The target was a TonB family protein from an unclassified Brevundimonas, possibly just one domain of it. The site combined strands, loops and parts of helices, with hydrophobic side chains, exposed backbone and several charges.

Target sequence: MPGGVSGGHVKPDASWSREPRPDFPERASERGVTTGSVELLCTSQSNGTPTNCSVVFELPSGVGFGEAALRSMRSARFSPATVDAGGSHRFTVSFGED

The binder was an antibody Fv, starting from: VH: QVQLVQSGAEVKKPGESVKVSCKASGYTDDDSANHWVRQAPGQGLEWMGWIYYGFYSIQYNEKFKGRVTITADKSTSTAYMELSSLRSEDTAVYYCARETLKGTYWGQGTTVTVSS VL: DIQMTQSPSSLSASVGDRVTITCKASQNIGKYLAWYQQKPGKAPKLLISSYRFMQSGVPSRFSGSGSGTDFTLTISSLQPEDFATYFCQQLKSVPITFGQGTKVEIK

Computed backbone of the complex, before any changes:
């Protein structure tokens, strides 16, 4: 098994009751791209489910990091302390070894 | 503010190579990508590739693959693009552009003229 | 490759006119679309990015709309300094591609 490439992660903090766990994008790995970053903007439902997520920024461009970060939001949950009615949440998902 | 300063104009003959430099100032990072884009006279913009400074990842437009080499020197904050086997159709202004978290900044352009 | 098609290729308008430029992607690019302004002899300048949630120093008369395949740049009241060529750019997939450009002339 290749051991040098890891999926995405957010910085650990109290913002999440269930952290997103993005898979590393296959398009990036196939092209030899080993690191990247995505900034997302989401709103939250009262139960902490992220909704209306959009990619604010992805770097490097065009190799699937944004899509991978978005897909991971399906299983993520914001913590109750973070959830506000109609609140916006802006955060970074980092990909790669480090 | 990021400033990008490119090397000066070049006049070349078909079959030769050209190497254009792009020096960044006012910015020392890291989470950014340097794009190369060209514009032939009276034409639109054509993307050639990028180098991402995270771990020196590089992507090329397949149209140019085999003729374009993109490199960078972090110690001098300079990116390079070399285009080989020049043809008259390669006559264009060549731009570098640095994509960062705060925006995208463009160099002034380097005119490359390929003529017999 | 994703092709970006702009229309019109050129237009002439008077100061104060509302100007609309369109850009169509050959595939769904979500919101991965940017607009650039280029004045003669100068490098392109990023005008609007619909895939970034960043404040722009761009005058409020400029606005962008659309997602998926159909996008529009609008200048609500054309000013003399808006004489330029405008390009759209997709950043959904490499190779990164641009529209052919729309030249705006002021009369």
């Amino acid at each position: 098994m290749p051991g040098g490439v890891s999926g995405g992660h957010v910085k650990p903090d109290a913002s999440w009751s269930r952290e997103p766990r993005p898979d590393f994008p296959e398009r990036a790995s196939e092209r030899g791209v080993t690191t990247g970053s995505v900034e997302l903007l989401c709103t939250s439902q009262s139960n902490g489910t992220p909704t209306n997520c959009s990619v604010v920024f992805e770097l490097p461009s065009g190799v699937g990091f944004g899509e991978a970060a978005l897909r991971s939001m399906r299983s993520a949950r914001f913590s109750p302390a973070t959830v506000d009615a109609g609140g916006s949440h802006r955060f970074t998902v980092s990909f790669g070894e480090d | 503010q990021v400033q990008l300063v490119q090397s000066g104009a070049e006049v070349k003959k078909p079959g030769e190579s050209v190497k254009v430099s792009c020096k960044a100032s006012g910015y020392t990072d890291d989470d950014s990508a340097n794009h190369w884009v060209r514009q032939a006279p009276g034409q639109g913009l054509e993307w050639m590739g990028w180098i991402y400074y995270g771990f020196y990842s590089i992507q090329y437009n397949e149209k140019f693959k085999g003729r374009v080499t993109i490199t960078a020197d972090k110690s001098t904050s300079t990116a390079y693009m070399e285009l080989s086997s020049l043809r008259s159709e390669d006559t264009a202004v060549y731009y570098c552009a640095r994509e960062t978290l705060k925006g995208t900044y463009w160099g002034q352009g380097t005119t490359v003229t390929v003529s017999s | 490759d994703i092709q970006m098609t702009q229309s019109p290729s050129s237009l002439s308008a008077s100061v104060g006119d509302r100007v609309t430029i369109t850009c169509k992607a050959s595939q769904n690019i979500g919101k991965y679309l940017a607009w650039y302004q280029q004045k003669p002899g100068k490098a392109p300048k990023l005008l609007i990015s619909s895939y970034r949630f960043m404040q722009s120093g761009v005058p409020s008369r400029f606005s962008g709309s659309g997602s998926g395949t159909d996008f529009t740049l609008t200048i609500s009241s054309l000013q003399p300094e808006d004489f330029a060529t405008y390009f759209c750019q997709q950043l959904k997939s490499v190779p990164i591609t641009f529209g052919q450009g729309t030249k705006v002339e002021i009369k």

Residues are numbered sequentially along each chain, without an antibody numbering scheme. Binder residues are marked heavy or light, and all others belong to the target. Every structure and outcome here reflects a computational model's view of the interface, with nothing measured in a laboratory.

Initially, heavy CDR-H2 lay against the loops around V33 and P60, while CDR-H3 met F57 and L59. Light CDR-L1 and CDR-L2 covered the strand around V56, and CDR-L3 reached R27, R31, G62 and E67. Each mutant was compared with its parent sequence, the best design up to that point.

The binder bearing light L91K was predicted to engage the target more tightly than the parent sequence. This CDR-L3 leucine had only grazed E58, S61 and G62. Lysine rested against S61 and made a main-chain hydrogen bond with G62, while light F53 gained contact with S54. No salt bridge appeared, so the benefit probably lay in a closer fit. The mutation was kept.

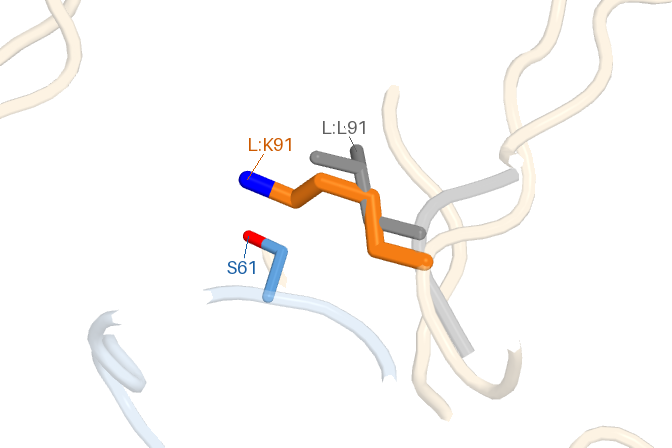
Light L91K near target S61, with the old side chain gray, the new one orange and the target blue. These views use one predicted model apiece and draw its polar contacts as dashes; the discussion ignores those that don't recur across predictions.

The complex with heavy Y52F, S57I and L101Y was modelled as far weaker. The original residues had touched T35, G36, L59 and P60 (heavy Y52), V33 (heavy S57), and F57 and L59 (heavy L101). The mutant could not be placed reliably, leaving no new contacts to explain the loss, and it was dropped.

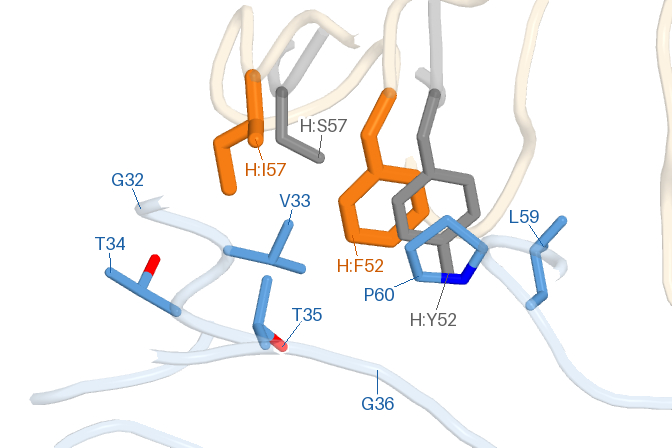
Heavy Y52F and S57I with target G32 through G36, L59 and P60.

Per the model, heavy S57M alone probably lowered affinity sharply. Methionine kept the serine's contact with V33 and added T34, but heavy D31 lost its hydrogen bond to S37, heavy Y52 left G36, and light V94 left V63. In this background, the added contact may have displaced the binder. Serine stayed.

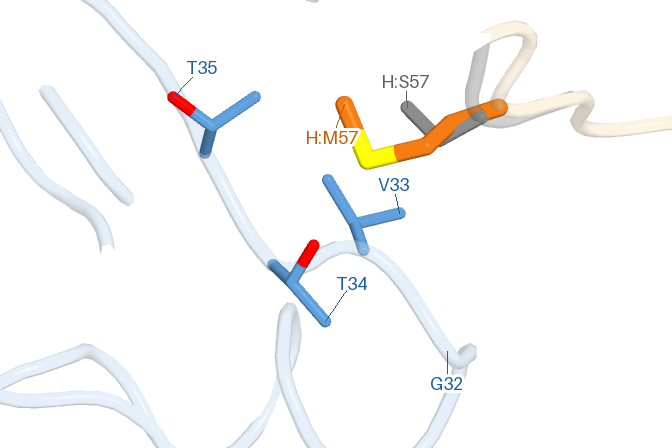
Heavy S57M beside target G32 through T35.

The mutant with heavy S57I, L101M and G103S was expected to bind far worse. In the parent, these positions had met V33, covered F57 and L59, and brushed F57, respectively. No dependable arrangement emerged, so the damage could not be traced to any one mutation, and the set was discarded.

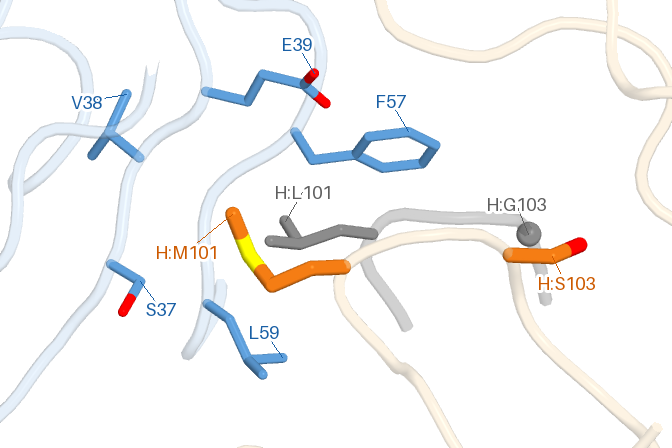
Heavy L101M and G103S near target S37 through E39, F57 and L59.

With heavy S57N, the binder was predicted to hold the target less tightly than the parent sequence. Asparagine still touched V33 and added a hydrogen bond to the G32 backbone, while heavy F55 gained T34 and light V94 lost V63. These contacts did not readily explain the decline. The parent was retained.

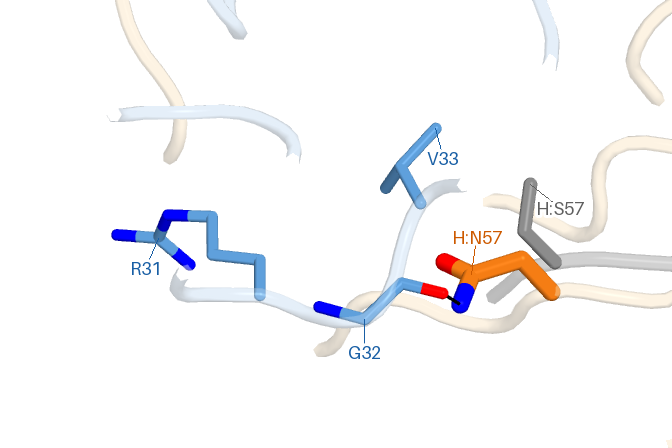
Heavy S57N beside target R31, G32 and V33.

The computed complex with heavy D31N, S32Q and E99Q was much weaker. Heavy D31 had hydrogen-bonded to S37, heavy S32 had skimmed L59, and heavy E99 had touched L59 while bonding to S61. Exchanging acids for amides may have weakened those bonds, but the mutant's placement was too uncertain to tell. It was set aside.

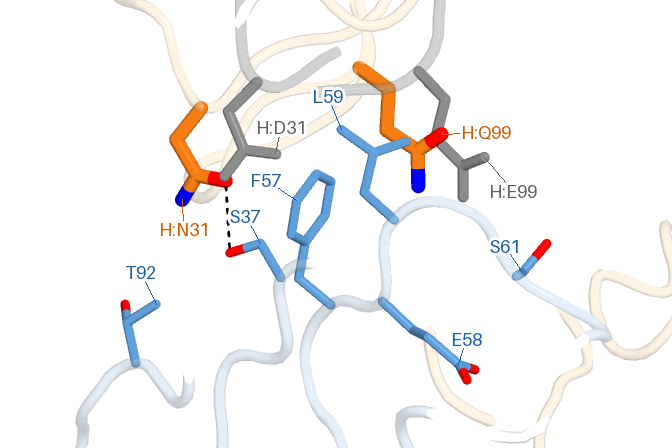
Heavy E99Q and D31N with target S37, F57, L59 and S61.

According to the model, heavy L101M with light K92Y and S93D probably boosted affinity. Light D93 replaced a hydrogen bond to R27 with salt bridges to R27 and R31, a natural match of acid to arginine. Light Y92 kept a backbone bond to R27 but gave up the lysine's salt bridge to E67, which gained a hydrogen bond from light Y32. Heavy M101 held F57 without L59, and light K91 slipped off S61. The new charge pairing plausibly helped, though its share was not isolated. All three were carried forward.

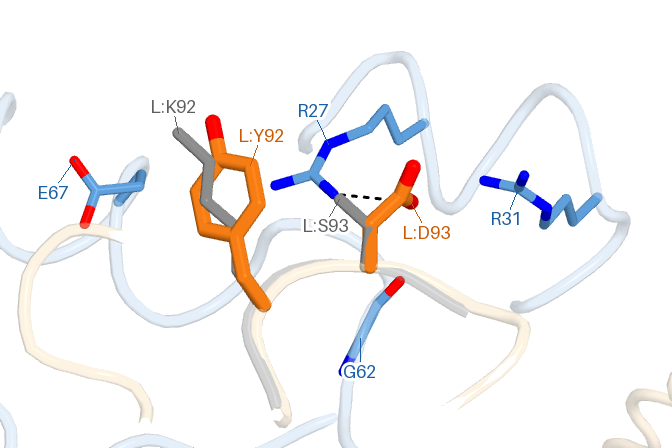
Light K92Y and S93D with target R27, R31, G62 and E67.

The light V94L mutant was predicted to bind about as well as the parent sequence. Leucine added V63 to the valine's contacts with R31 and G62, but lost the main-chain bond to G62. Heavy Q59 gained a hydrogen bond to R31 and light K91 regained S61, while light D93 lost its bridge to R31. Gains and losses apparently cancelled, and valine stayed.

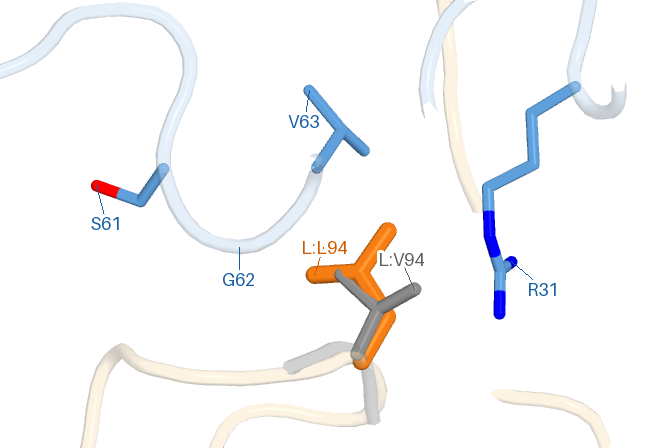
Light V94L with target R31, S61, G62 and V63.

The binder bearing heavy G54K and S57I plus light V94L engaged the target more tightly in the model. This time light L94 reached V63, preserved the G62 bond and added a backbone hydrogen bond to R31. Heavy I57 lay against V33 as serine had, and heavy K54 found no stable partner where glycine had grazed T35. Heavy Q59 and light K91 again gained contacts, although the heavy chain lost some at S37, G36 and L59. All three were kept. Heavy S57I had also appeared in much weaker mutants, showing why a combination cannot settle the worth of each member.

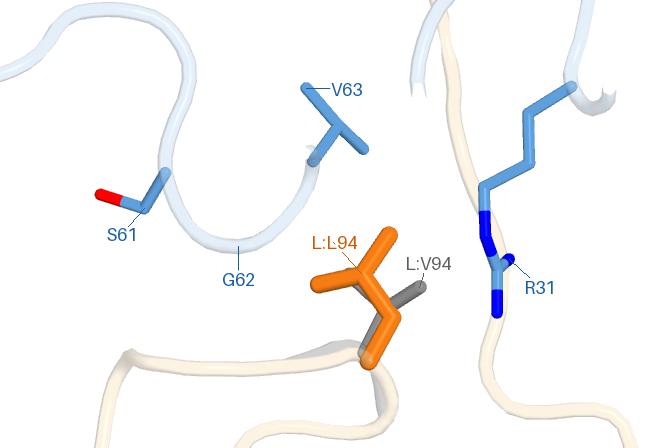
Light V94L beside target R31 and S61 through V63.

The complex with light R52G was predicted to be tighter than its parent. This CDR-L2 arginine had hydrogen-bonded to S54, whereas glycine made no lasting contact, and heavy Q59 also lost a bond to R31. The contacts did not explain the gain, though shedding a long, charged side chain may have eased the loop's fit. Glycine was adopted.

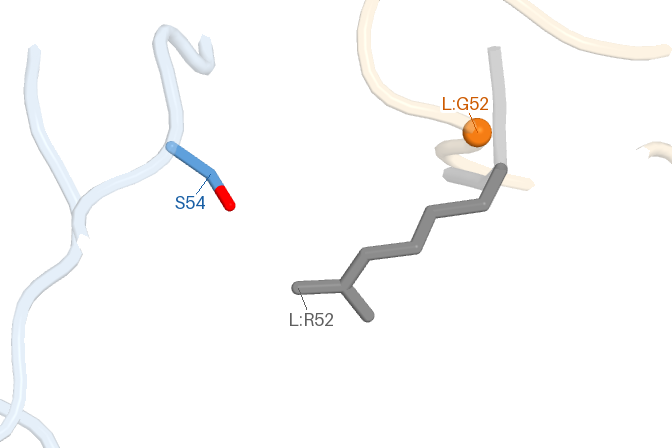
Light R52G near target S54.

By the model's estimate, heavy E99M with light Y92D and L94Q probably cut affinity greatly. Heavy E99 had touched F57 and bonded to S61, light Y92 had leaned on R27, and light L94 had nestled against R31, G62 and V63. No trustworthy complex emerged. Losing a polar partner for S61 or nonpolar packing in CDR-L3 could have contributed, and none of the mutations was kept.

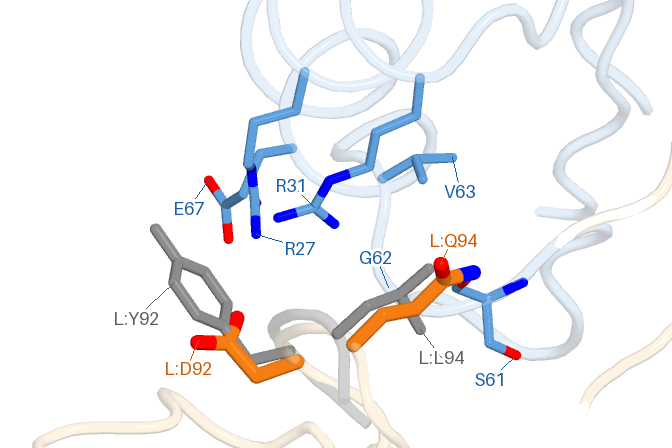
Light L94Q and Y92D with target R27, R31, S61 through V63 and E67.

The mutant with heavy Y52V and F55N plus light Y51M was expected to bind worse. Heavy V52 kept L59 and P60 but lost T35, where heavy N55 replaced ring packing with a hydrogen bond. Light M51 kept V55 but lost S54. Heavy Q59 regained its R31 bond, yet packing elsewhere thinned at V33, V55 and L41. Removing the aromatic rings together probably cost useful surface coverage, and the parent stood.

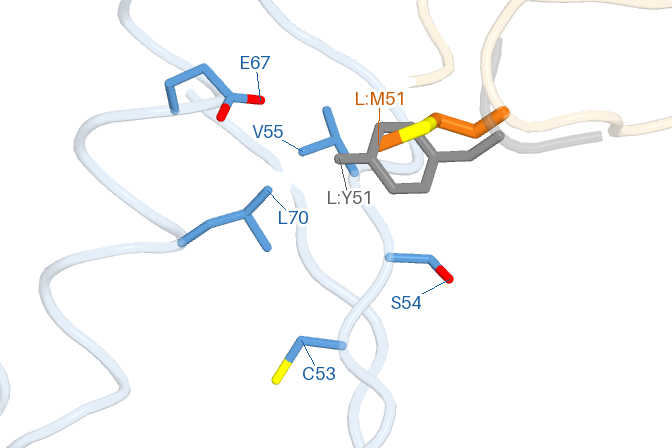
Light Y51M with target C53 through V55, E67 and L70.

The binder carrying heavy F55K and I57F plus light Y51W was predicted to engage about as tightly as the parent sequence. Heavy K55 still touched T35, heavy F57 extended from V33 to T34 and T35, and light W51 added L70 to S54 and V55. Other heavy-chain contacts appeared at T35, G36 and S37 but disappeared at V33 and F57. Wider reach brought no clear advantage, so the parent remained.

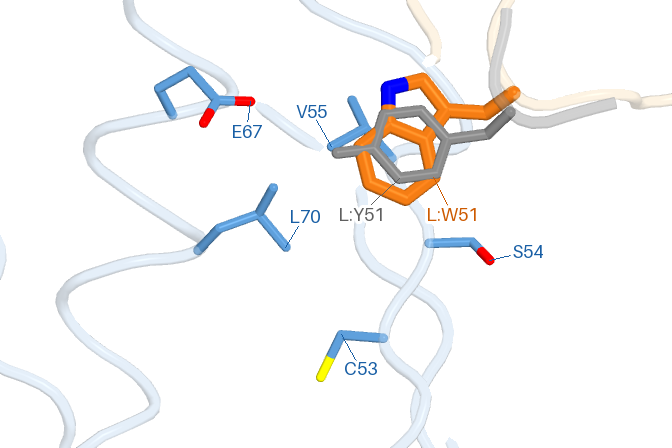
Light Y51W beside target C53 through V55, E67 and L70.

The modelled complex with heavy I57R and light Y32W and Y51F was about as tight as its parent. Heavy R57 left V33 and merely brushed G32. Light W32 exchanged the tyrosine's V55 contact and hydrogen bonds to E67 for a bond to E58 and packing against G66, E67 and L70. Light F51 added L70 and light Y92 bonded to E67, while other contacts at V33, S61 and R31 lapsed. The trades seemed to balance and were not adopted.

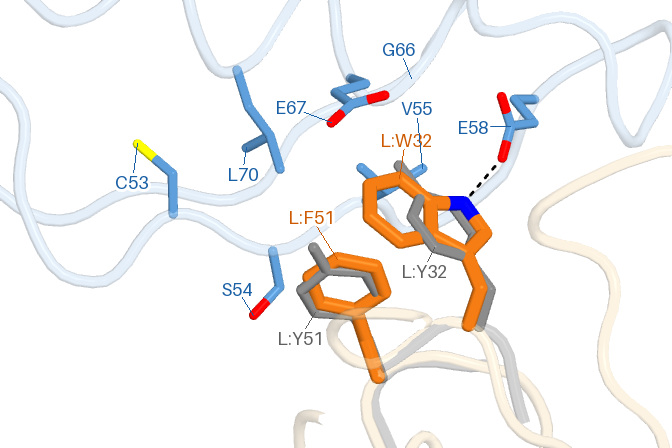
Light Y32W and Y51F with target S54, V55, E58, G66, E67 and L70.

Per the model, light Y51E, F53L and D93P probably lowered affinity severely. Light E51 still touched S54 and V55, but light L53 kept only V56, losing L41 and S54. Light P93 touched R27 without the aspartate's salt bridge. New hydrogen bonds elsewhere to R27 and R31 apparently could not offset this, and packing also thinned at V33, T35 and V55. The mutant was rejected.

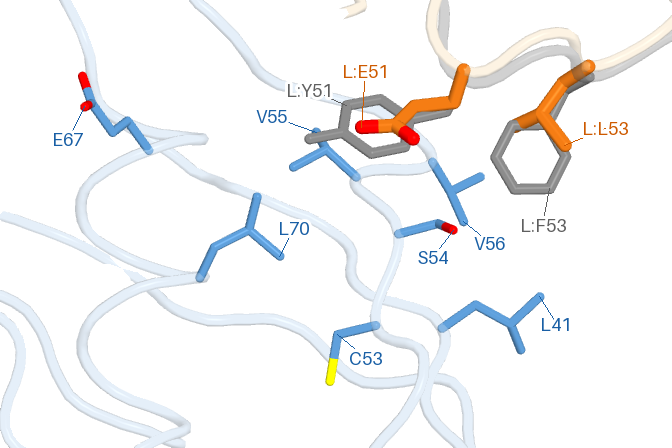
Light Y51E and F53L with target L41, C53 through V56, E67 and L70.

The best design carried heavy G54K, S57I and L101M with light R52G, L91K, K92Y, S93D and V94L, and was predicted to bind far better than the start, with a confidently modelled interface.

Final sequence: VH: QVQLVQSGAEVKKPGESVKVSCKASGYTDDDSANHWVRQAPGQGLEWMGWIYYKFYIIQYNEKFKGRVTITADKSTSTAYMELSSLRSEDTAVYYCARETMKGTYWGQGTTVTVSS VL: DIQMTQSPSSLSASVGDRVTITCKASQNIGKYLAWYQQKPGKAPKLLISSYGFMQSGVPSRFSGSGSGTDFTLTISSLQPEDFATYFCQQKYDLPITFGQGTKVEIK

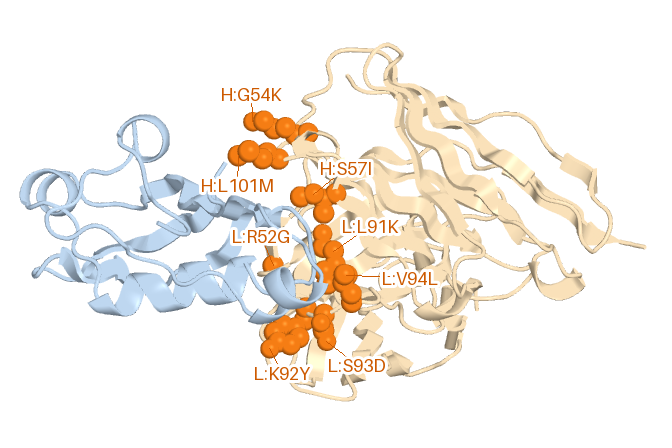
The whole final complex, with the target pale blue, the binder pale orange and side chains that differ from the start as orange spheres.

Overall, the predictions favored a CDR-L3 fitted to the S61 to V63 loop and the nearby arginines, with lysine at light 91, tyrosine and an acid at light 92 and 93 facing R27, and leucine at light 94. Aromatics at heavy 50, 52 and 55 and light 32, 51 and 53 supplied broad packing. Heavy E99 bonded to S61, heavy Q59 to the R31 backbone, and hydrophobic heavy I57 and M101 covered V33 and F57. Only light L91K and R52G improved predicted binding on their own.

The predictions argued against lone methionine or asparagine substitutions for heavy S57, and against combinations that stripped several aromatics or removed the acid at heavy 99 or light 93. They favored keeping the whole interface seated over simply adding local contacts.